Designing a minibinder against a DUF5071 protein

How does a small helical protein hold on to a surface that mixes exposed aromatic rings with charged side chains and loop backbone? The rings offer nonpolar area to cover, but any polar group buried along the way needs a partner to replace the water it loses. Our target is a DUF5071 domain-containing protein from the Rhizobium/Agrobacterium group. Every structure and outcome here is predicted, and no binding has been measured.

The target sequence: MSELVSFDGDEMRLPEDKFDLDAVAQLAAAGFPAIAPVLDDLVVWVADGNWPVATPVADLLVSTGTGAIPALRQVLQGSDAIHQYFMLLLVANRLPPDTAAALRGDLERLATKPTTDQIREGVSELAENILQKRGN

The starting binder, 66 residues long: SKAEEYLAFLQENAEALKDAPPEERRRNARRILSSLRDFLKYSGIEIDDEIKAFIDFLKYLRSAQQ

Folding the sequences together gives this model.
């Protein structure tokens, strides 16, 4: 075992499945910035808002402010429209205006050049609503 | 139990859809129904009358016009 970071080795771990609320609670207790190295791995657990872990993970991502932006952008630039819908609804929609400004390009693309799946899953409509709430 | 807690969570999510715009309600009812079916398969829980009624409710929300 070559891991040197204590958040990784003892009382903190990634969720093993969509029901693993204990792992999310341990990550929340460690908090930001301790969890920064695993944010890219955490976004997968917001893929369906009806998973028990989705809301707690979304809360954790929102709490990191700008720390979560790179991980959010990877999802928004990917191909999973349902994941994008919940990432917008549960995370991007709840970010402070200055932090959300970093996502403006992604939001504009989703709103104006959506794929068929993004239209069907409500991603384009939600992206437009978020842009309008932010003004300009 | 954990199973009962999760079913209650899904029921609360479905209840919240009653006030949603029709397109959003239909879309999200589909998603809840998918998650419920996934859970029932995963857990092996017997489908009793209460679960059957919940499935019927989700099907209604998924297809209702208003």
């Amino acid at each position: 075992m070559s891991e040197l970071v204590s958040f990784d080795g003892d009382e903190m771990r990634l969720p093993e499945d969509k029901f693993d609320l204990d792992a999310v609670a341990q990550l929340a207790a460690a908090g930001f910035p301790a969890i920064a190295p695993v944010l890219d791995d955490l976004v997968v657990w917001v893929a369906d808002g009806n998973w028990p872990v989705a809301t707690p993970v979304a809360d954790l991502l929102v709490s990191t402010g700008t720390g979560a932006i790179p991980a959010l952008r990877q999802v928004l630039q990917g191909s999973d429209a349902i994941h994008q819908y919940f990432m917008l609804l549960l995370v991007a929609n709840r970010l402070p205006p200055d932090t959300a400004a970093a996502l403006r390009g992604d939001l504009e693309r989703l709103a104006t050049k959506p794929t068929t799946d993004q239209i069907r899953e409500g991603v384009s409509e939600l992206a437009e609503n978020i842009l309008q709430k932010r003004g300009n | 139990s954990k199973a009962e807690e999760y079913l209650a969570f899904l029921q609360e999510n479905a209840e919240a859809l009653k006030d949603a715009p029709p397109e959003e309600r239909r879309r999200n009812a589909r998603r809840i129904l998918s998650s419920l079916r996934d859970f029932l398969k995963y857990s092996g829980i017997e489908i009793d009358d209460e679960i059957k009624a919940f499935i019927d409710f989700l099907k209604y929300l998924r297809s209702a016009q208003q």

At the outset, the binder's first helix places Tyr6, Phe9 and Asn13 around the target's Asn50 loop. Its second helix reaches target Glu121 with arginines, and target Lys18 and Phe19 with Asp38, Phe39 and Tyr42. Edits always refer to the binder, and each trial is compared with the parent, the best design so far.

Trial 1 is p.Ala20Met, and the modelled interface improves. Neither side chain at this loop position keeps a steady contact, so the effect seems indirect. Binder Phe9 gains packing on target Trp51 and Pro52, and binder Glu24 hydrogen-bonds to target Tyr85, while binder Asp38 and Tyr42 lose their partners. This becomes the parent.

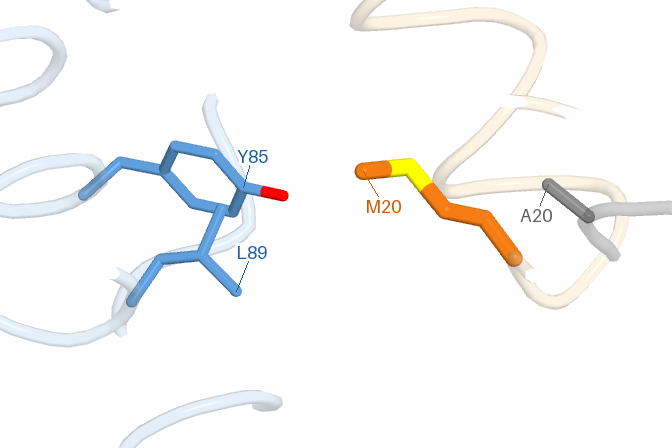
The p.Ala20Met site with target Tyr85 and Leu89; in the close-ups, old side chains are gray, new ones orange and target residues blue. Here and below, any dashes link polar atoms that lie close in one sampled model; the discussion ignores those that don't recur across predictions.

With p.Asn28His, in trial 2, the modelled interface deteriorates sharply. In the parent, Asn28 on the second helix hydrogen-bonds to target Tyr85; the variant cannot be placed with confidence. The larger ring may fit poorly in this particular arrangement.

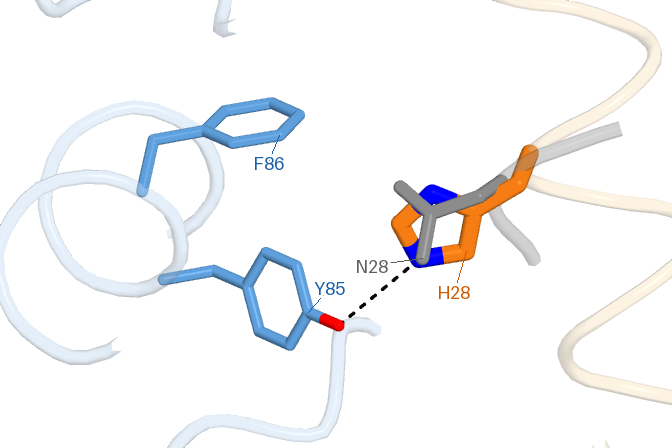
Here p.Asn28His appears with target Tyr85 and Phe86.

Trial 3 combines p.Asp19Ser/p.Pro21Ser/p.Asn28His, and again the deterioration is large, leaving no reliable pose. Binder Asp19 and Pro21 have no steady contacts to lose, and the serines do not rescue the histidine.

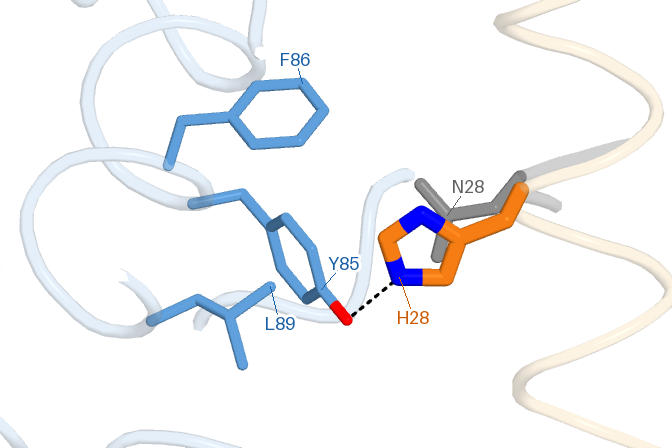
The p.Asn28His site with target Tyr85, Phe86 and Leu89.

In trial 4, p.Asn28Leu/p.Arg30His/p.Arg31Glu makes the modelled interface deteriorate severely. Both parent arginines form salt bridges with target Glu121, and Arg31 also lies against target Tyr85 and Phe86. Putting an acid there plausibly turns attraction into repulsion, but leucine also removes the hydrogen bond at 28, so no one edit takes the blame.

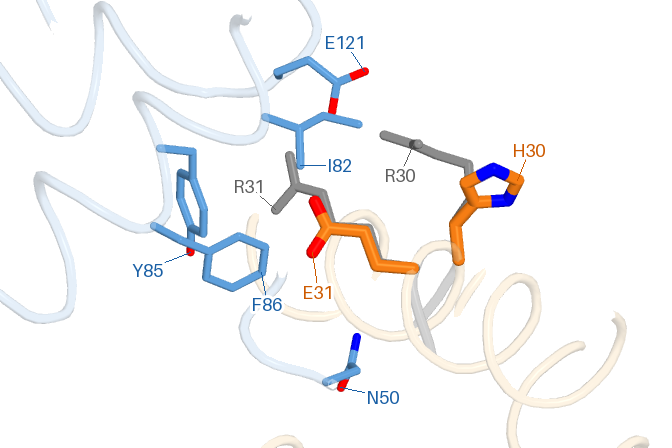
Edits p.Arg31Glu/p.Arg30His, overlaid on the parent's pose, with target Tyr85, Phe86 and Glu121.

Trial 5, p.Tyr42Lys, also brings a steep deterioration, and the placement becomes uncertain. Tyr42, on the binder's second helix, makes no steady contact in this parent, so the contacts offer no explanation.

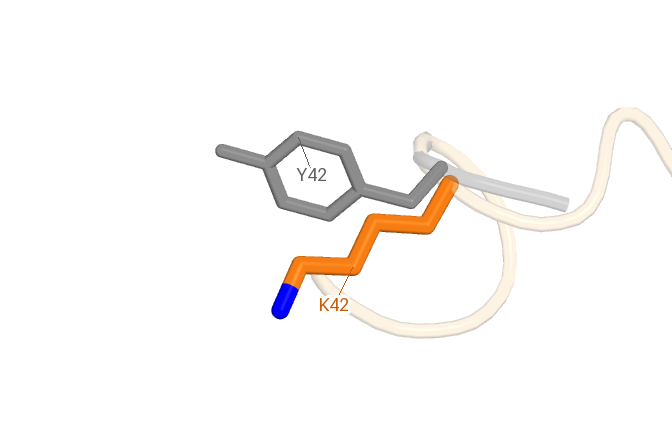
The p.Tyr42Lys site, overlaid on the parent's pose, with no target residue near enough to draw.

The edit in trial 6 is p.Asn13Ile, and the modelled interface deteriorates badly. Isoleucine cannot supply the hydrogen bond that binder Asn13 makes to target Asn50. No dependable pose emerges, which suggests that this parent relies on that bond.

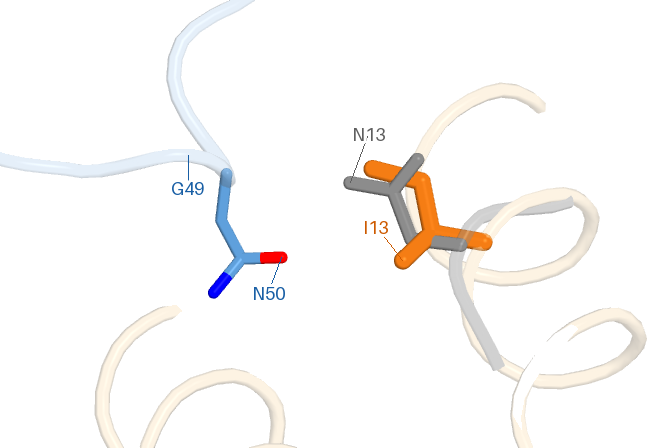
An overlay of p.Asn13Ile on the parent's pose, with target Gly49 and Asn50.

For trial 7 we have p.Tyr6Leu/p.Phe9Tyr/p.Glu23Trp, and a large deterioration. Binder Tyr6 covers target Phe19 and Pro52 and hydrogen-bonds to the Asn50 backbone, a combination leucine cannot reproduce. Tyrosine at 9 adds a hydroxyl where the parent's ring meets the same loop. Removing binder Glu23 should ease repulsion from target Glu125, yet the pose is undefined.

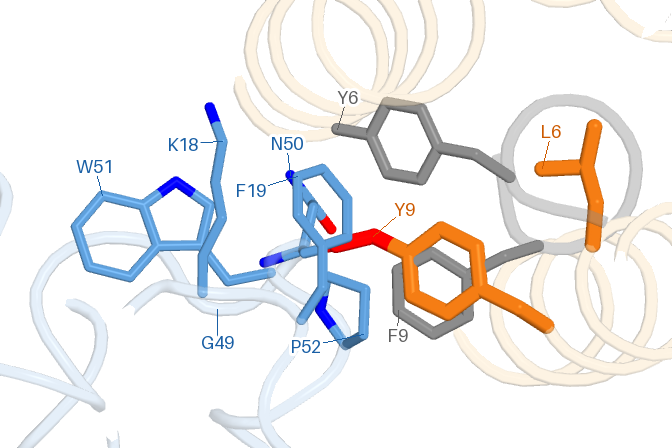
Edits p.Phe9Tyr/p.Tyr6Leu with target Phe19, Asn50, Trp51 and Pro52.

Under p.Glu24Asp/p.Asn28Asp/p.Arg31Glu, trial 8, the modelled interface deteriorates heavily. These edits alter both of the binder's hydrogen-bonding partners for target Tyr85 and reverse a charge facing target Glu121. The acidic cluster probably suits this patch poorly, though no trustworthy pose shows how.

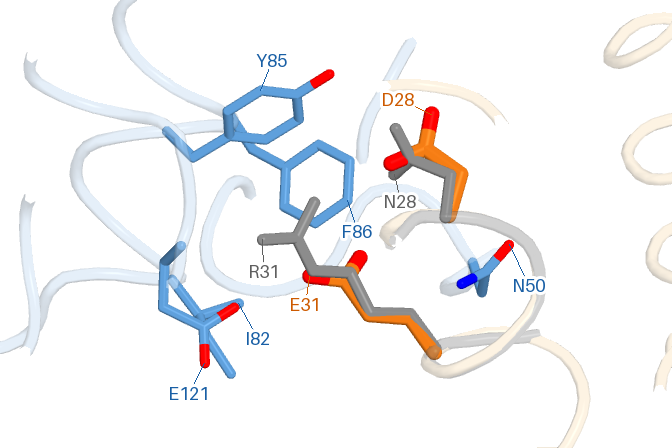
Edits p.Arg31Glu/p.Asn28Asp, overlaid on the parent's pose, with target Tyr85, Phe86 and Glu121.

Trial 9 makes the edit p.Phe9Ser, and the modelled interface deteriorates, though less drastically. The binder's ring rests on target Asn50, Trp51 and Pro52, whereas the small serine holds no steady contact. Here, it seems, nothing makes up for the lost packing.

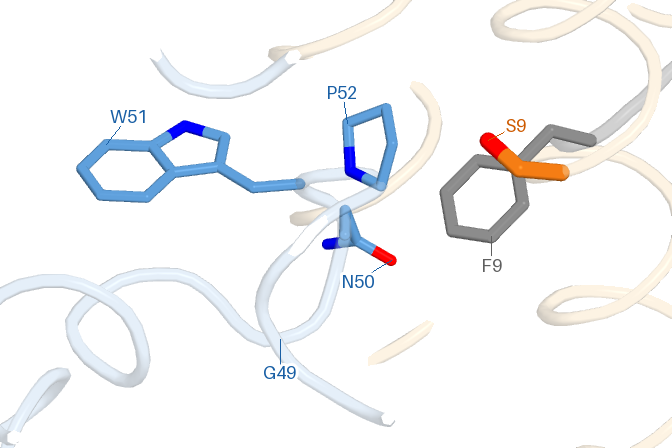
The p.Phe9Ser site with target Asn50, Trp51 and Pro52.

Trial 10, p.Glu23Lys/p.Arg27Lys/p.Arg30Leu, produces a major deterioration and no settled pose. Lysine at 23 ought to suit target Glu125. However, leucine removes the salt bridge from binder Arg30 to target Glu121, and lysine may imperfectly replace binder Arg27, which pairs with Glu125 and packs against Glu121 and Gly122.

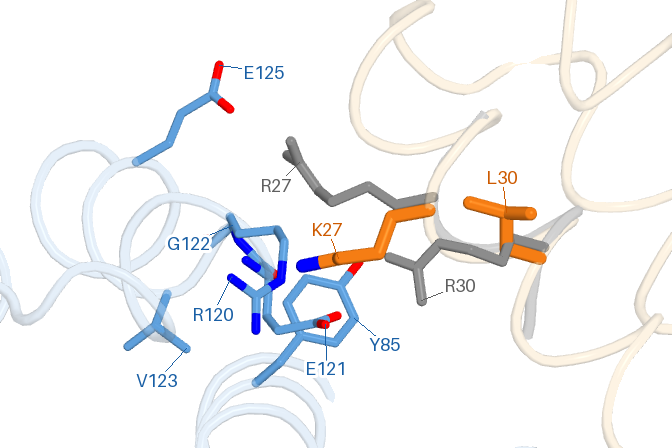
Edits p.Arg27Lys/p.Arg30Leu, overlaid on the parent's pose, with target Glu121, Gly122 and Glu125.

With p.Phe9Met/p.Glu24Gln/p.Arg31Ala, in trial 11, the modelled interface deteriorates greatly and the placement is unreliable. Methionine stays nonpolar and glutamine can still hydrogen-bond, but alanine has neither the charge for target Glu121 nor the reach for Tyr85 and Phe86. That makes Arg31 a likely contributor, although it is not changed in isolation.

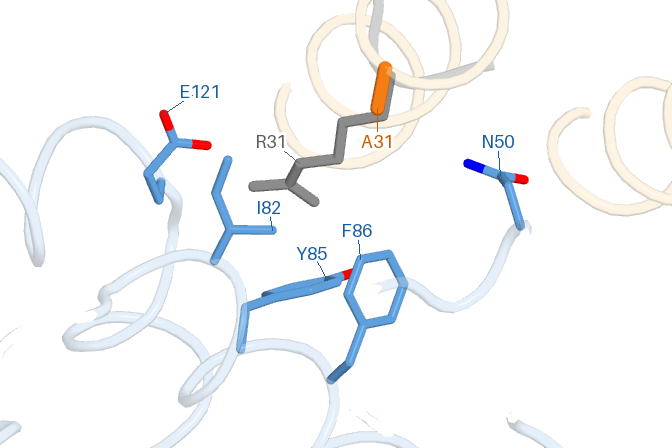
An overlay of p.Arg31Ala on the parent's pose, with target Tyr85, Phe86 and Glu121.

Trial 12 brings together p.Phe9Ser/p.Glu24Val/p.Asp38Glu, and the modelled interface improves greatly. The binder shifts its pose. Its Ser9 now touches target Thr55, and its Val24 packs against target Glu121 and Gly122, where the glutamate had faced Tyr85. Binder Glu38, one carbon longer than the idle aspartate, forms a salt bridge with target Lys18 and leans on Phe19.

Elsewhere, binder Lys2 meets target Leu21, and binder Tyr6 trades Phe19 for packing on Asn50 and Trp51. Binder Arg27 leaves target Glu121 and Gly122. Perhaps removing an acid beside the target's glutamates and shrinking residue 9 together allow a better fit. Since serine alone was harmful, the credit belongs to the combination. This is the new parent, with Met20 retained.

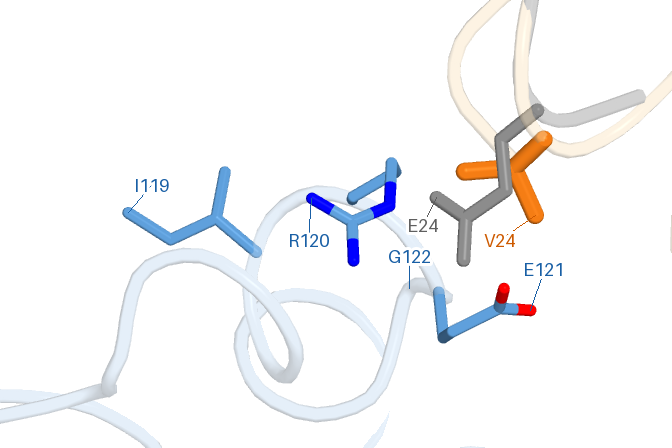
The p.Glu24Val site, with the old binder overlaid on the new pose, beside target Arg120, Glu121 and Gly122.

In trial 13, p.Asn13Ile/p.Pro21Ser/p.Asn28His leaves the modelled interface about the same. Binder Ile13 exchanges hydrogen bonds to target Gly49 and Asn50 for packing on Gly49, Phe86 and Leu89. Ser21 hydrogen-bonds to target Glu125, which proline merely touched. His28 lies against target Tyr85 and Phe86, which asparagine only grazed, and bonds to Glu121. Losses at binder Tyr6, Met20 and Arg27 may offset these gains. Edits that hurt before are tolerated in this setting, but the parent stays.

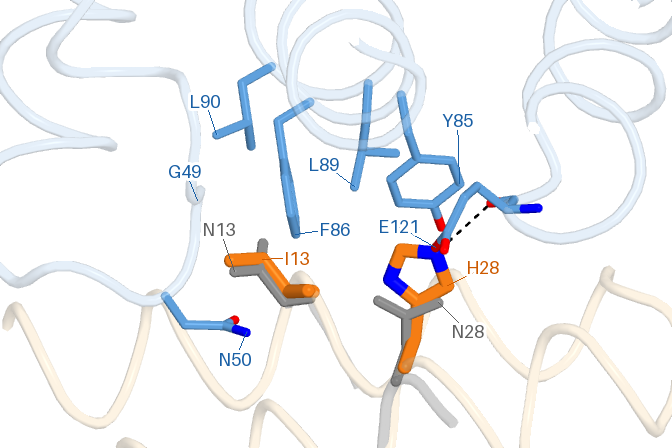
Edits p.Asn13Ile/p.Asn28His with target Gly49, Asn50, Tyr85, Phe86, Leu89 and Glu121.

The modelled interface also holds level with p.Asn13Ile/p.Phe39Tyr/p.Tyr42Lys, trial 14. Binder Ile13 finds the same nonpolar patch, Tyr39 packs more fully on target Pro52 than phenylalanine did, and Lys42 keeps the contact with target Phe19. Binder Tyr6 and Arg31 lose some packing, so this looks like an even exchange, and it is not kept.

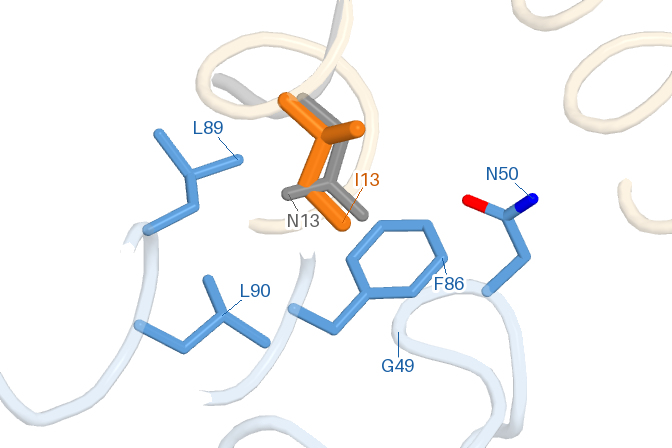
The p.Asn13Ile site with target Gly49, Asn50, Phe86 and Leu89.

Trial 15 is p.Met20Ile/p.Arg27Lys/p.Asn28Glu, and the modelled interface deteriorates sharply, with no credible pose. In this parent, Met20 rests on target Glu125 and Leu126, which a shorter, branched isoleucine may not reach. Lysine could weaken the hydrogen bond from binder Arg27 to the target's Arg120 backbone, and Glu28 adds an acid near target Glu121. Any of these could be responsible.

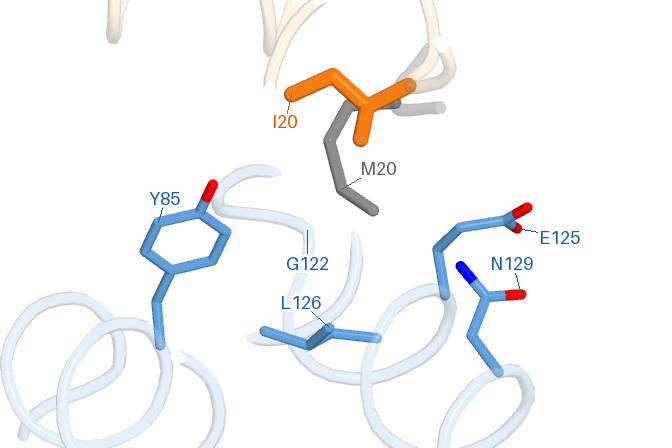
An overlay of p.Met20Ile on the parent's pose, with target Tyr85, Glu125 and Leu126.

Trial 16 revisits p.Tyr42Lys, and the modelled interface is essentially unchanged. Lysine's carbon chain appears able to replace the ring against target Phe19, although binder Tyr6, Ser35 and Glu38 lose some packing. The parent stands, and the contrast with trial 5 shows how much an edit depends on its background.

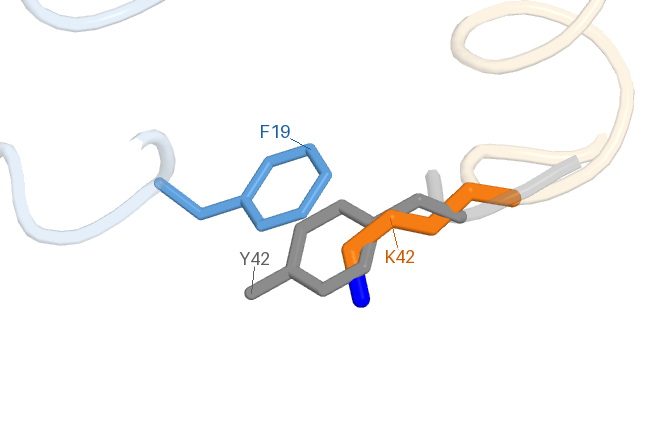
The p.Tyr42Lys site with target Phe19.

The best design is therefore that of trial 12, carrying p.Phe9Ser/p.Ala20Met/p.Glu24Val/p.Asp38Glu. Its predicted interface is confident and far better than the starting one.

Its sequence: SKAEEYLASLQENAEALKDMPPEVRRRNARRILSSLREFLKYSGIEIDDEIKAFIDFLKYLRSAQQ

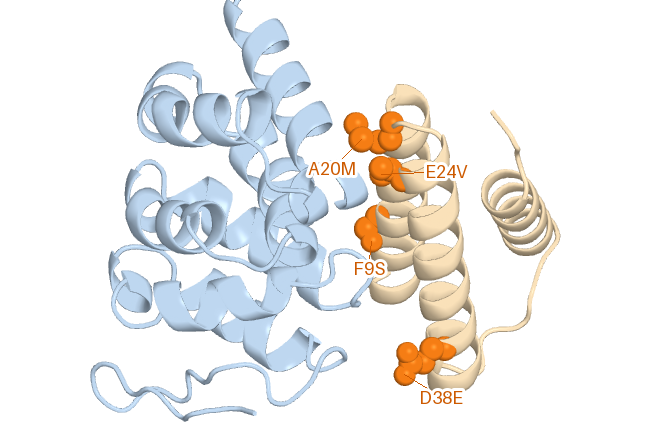
The final complex, with the target pale blue, the binder pale orange and side chains that differ from the start as orange spheres.

So what does this target want? On the binder's first helix, the predictions favor a hydrogen-bonding aromatic at 6 for the target's Asn50 to Pro52 loop, with Lys2 pairing with target Asp22. Position 13 takes asparagine or, in the shifted pose, isoleucine. They also favor methionine at 20 against target Glu125 and Leu126, and a small residue at 9 when accompanied by valine at 24 and a glutamate at 38 that reaches target Lys18.

On the second helix, the predictions favor keeping arginine at 27 for the target's Arg120 backbone and at 31 for its Glu121, while tyrosine or lysine at 42 can cover target Phe19. They argue against acids at 28 and 31 and against replacing those arginines, though that evidence comes only from combined edits. Above all, avoid assuming that a side chain's predicted effect in one pose will carry over to another.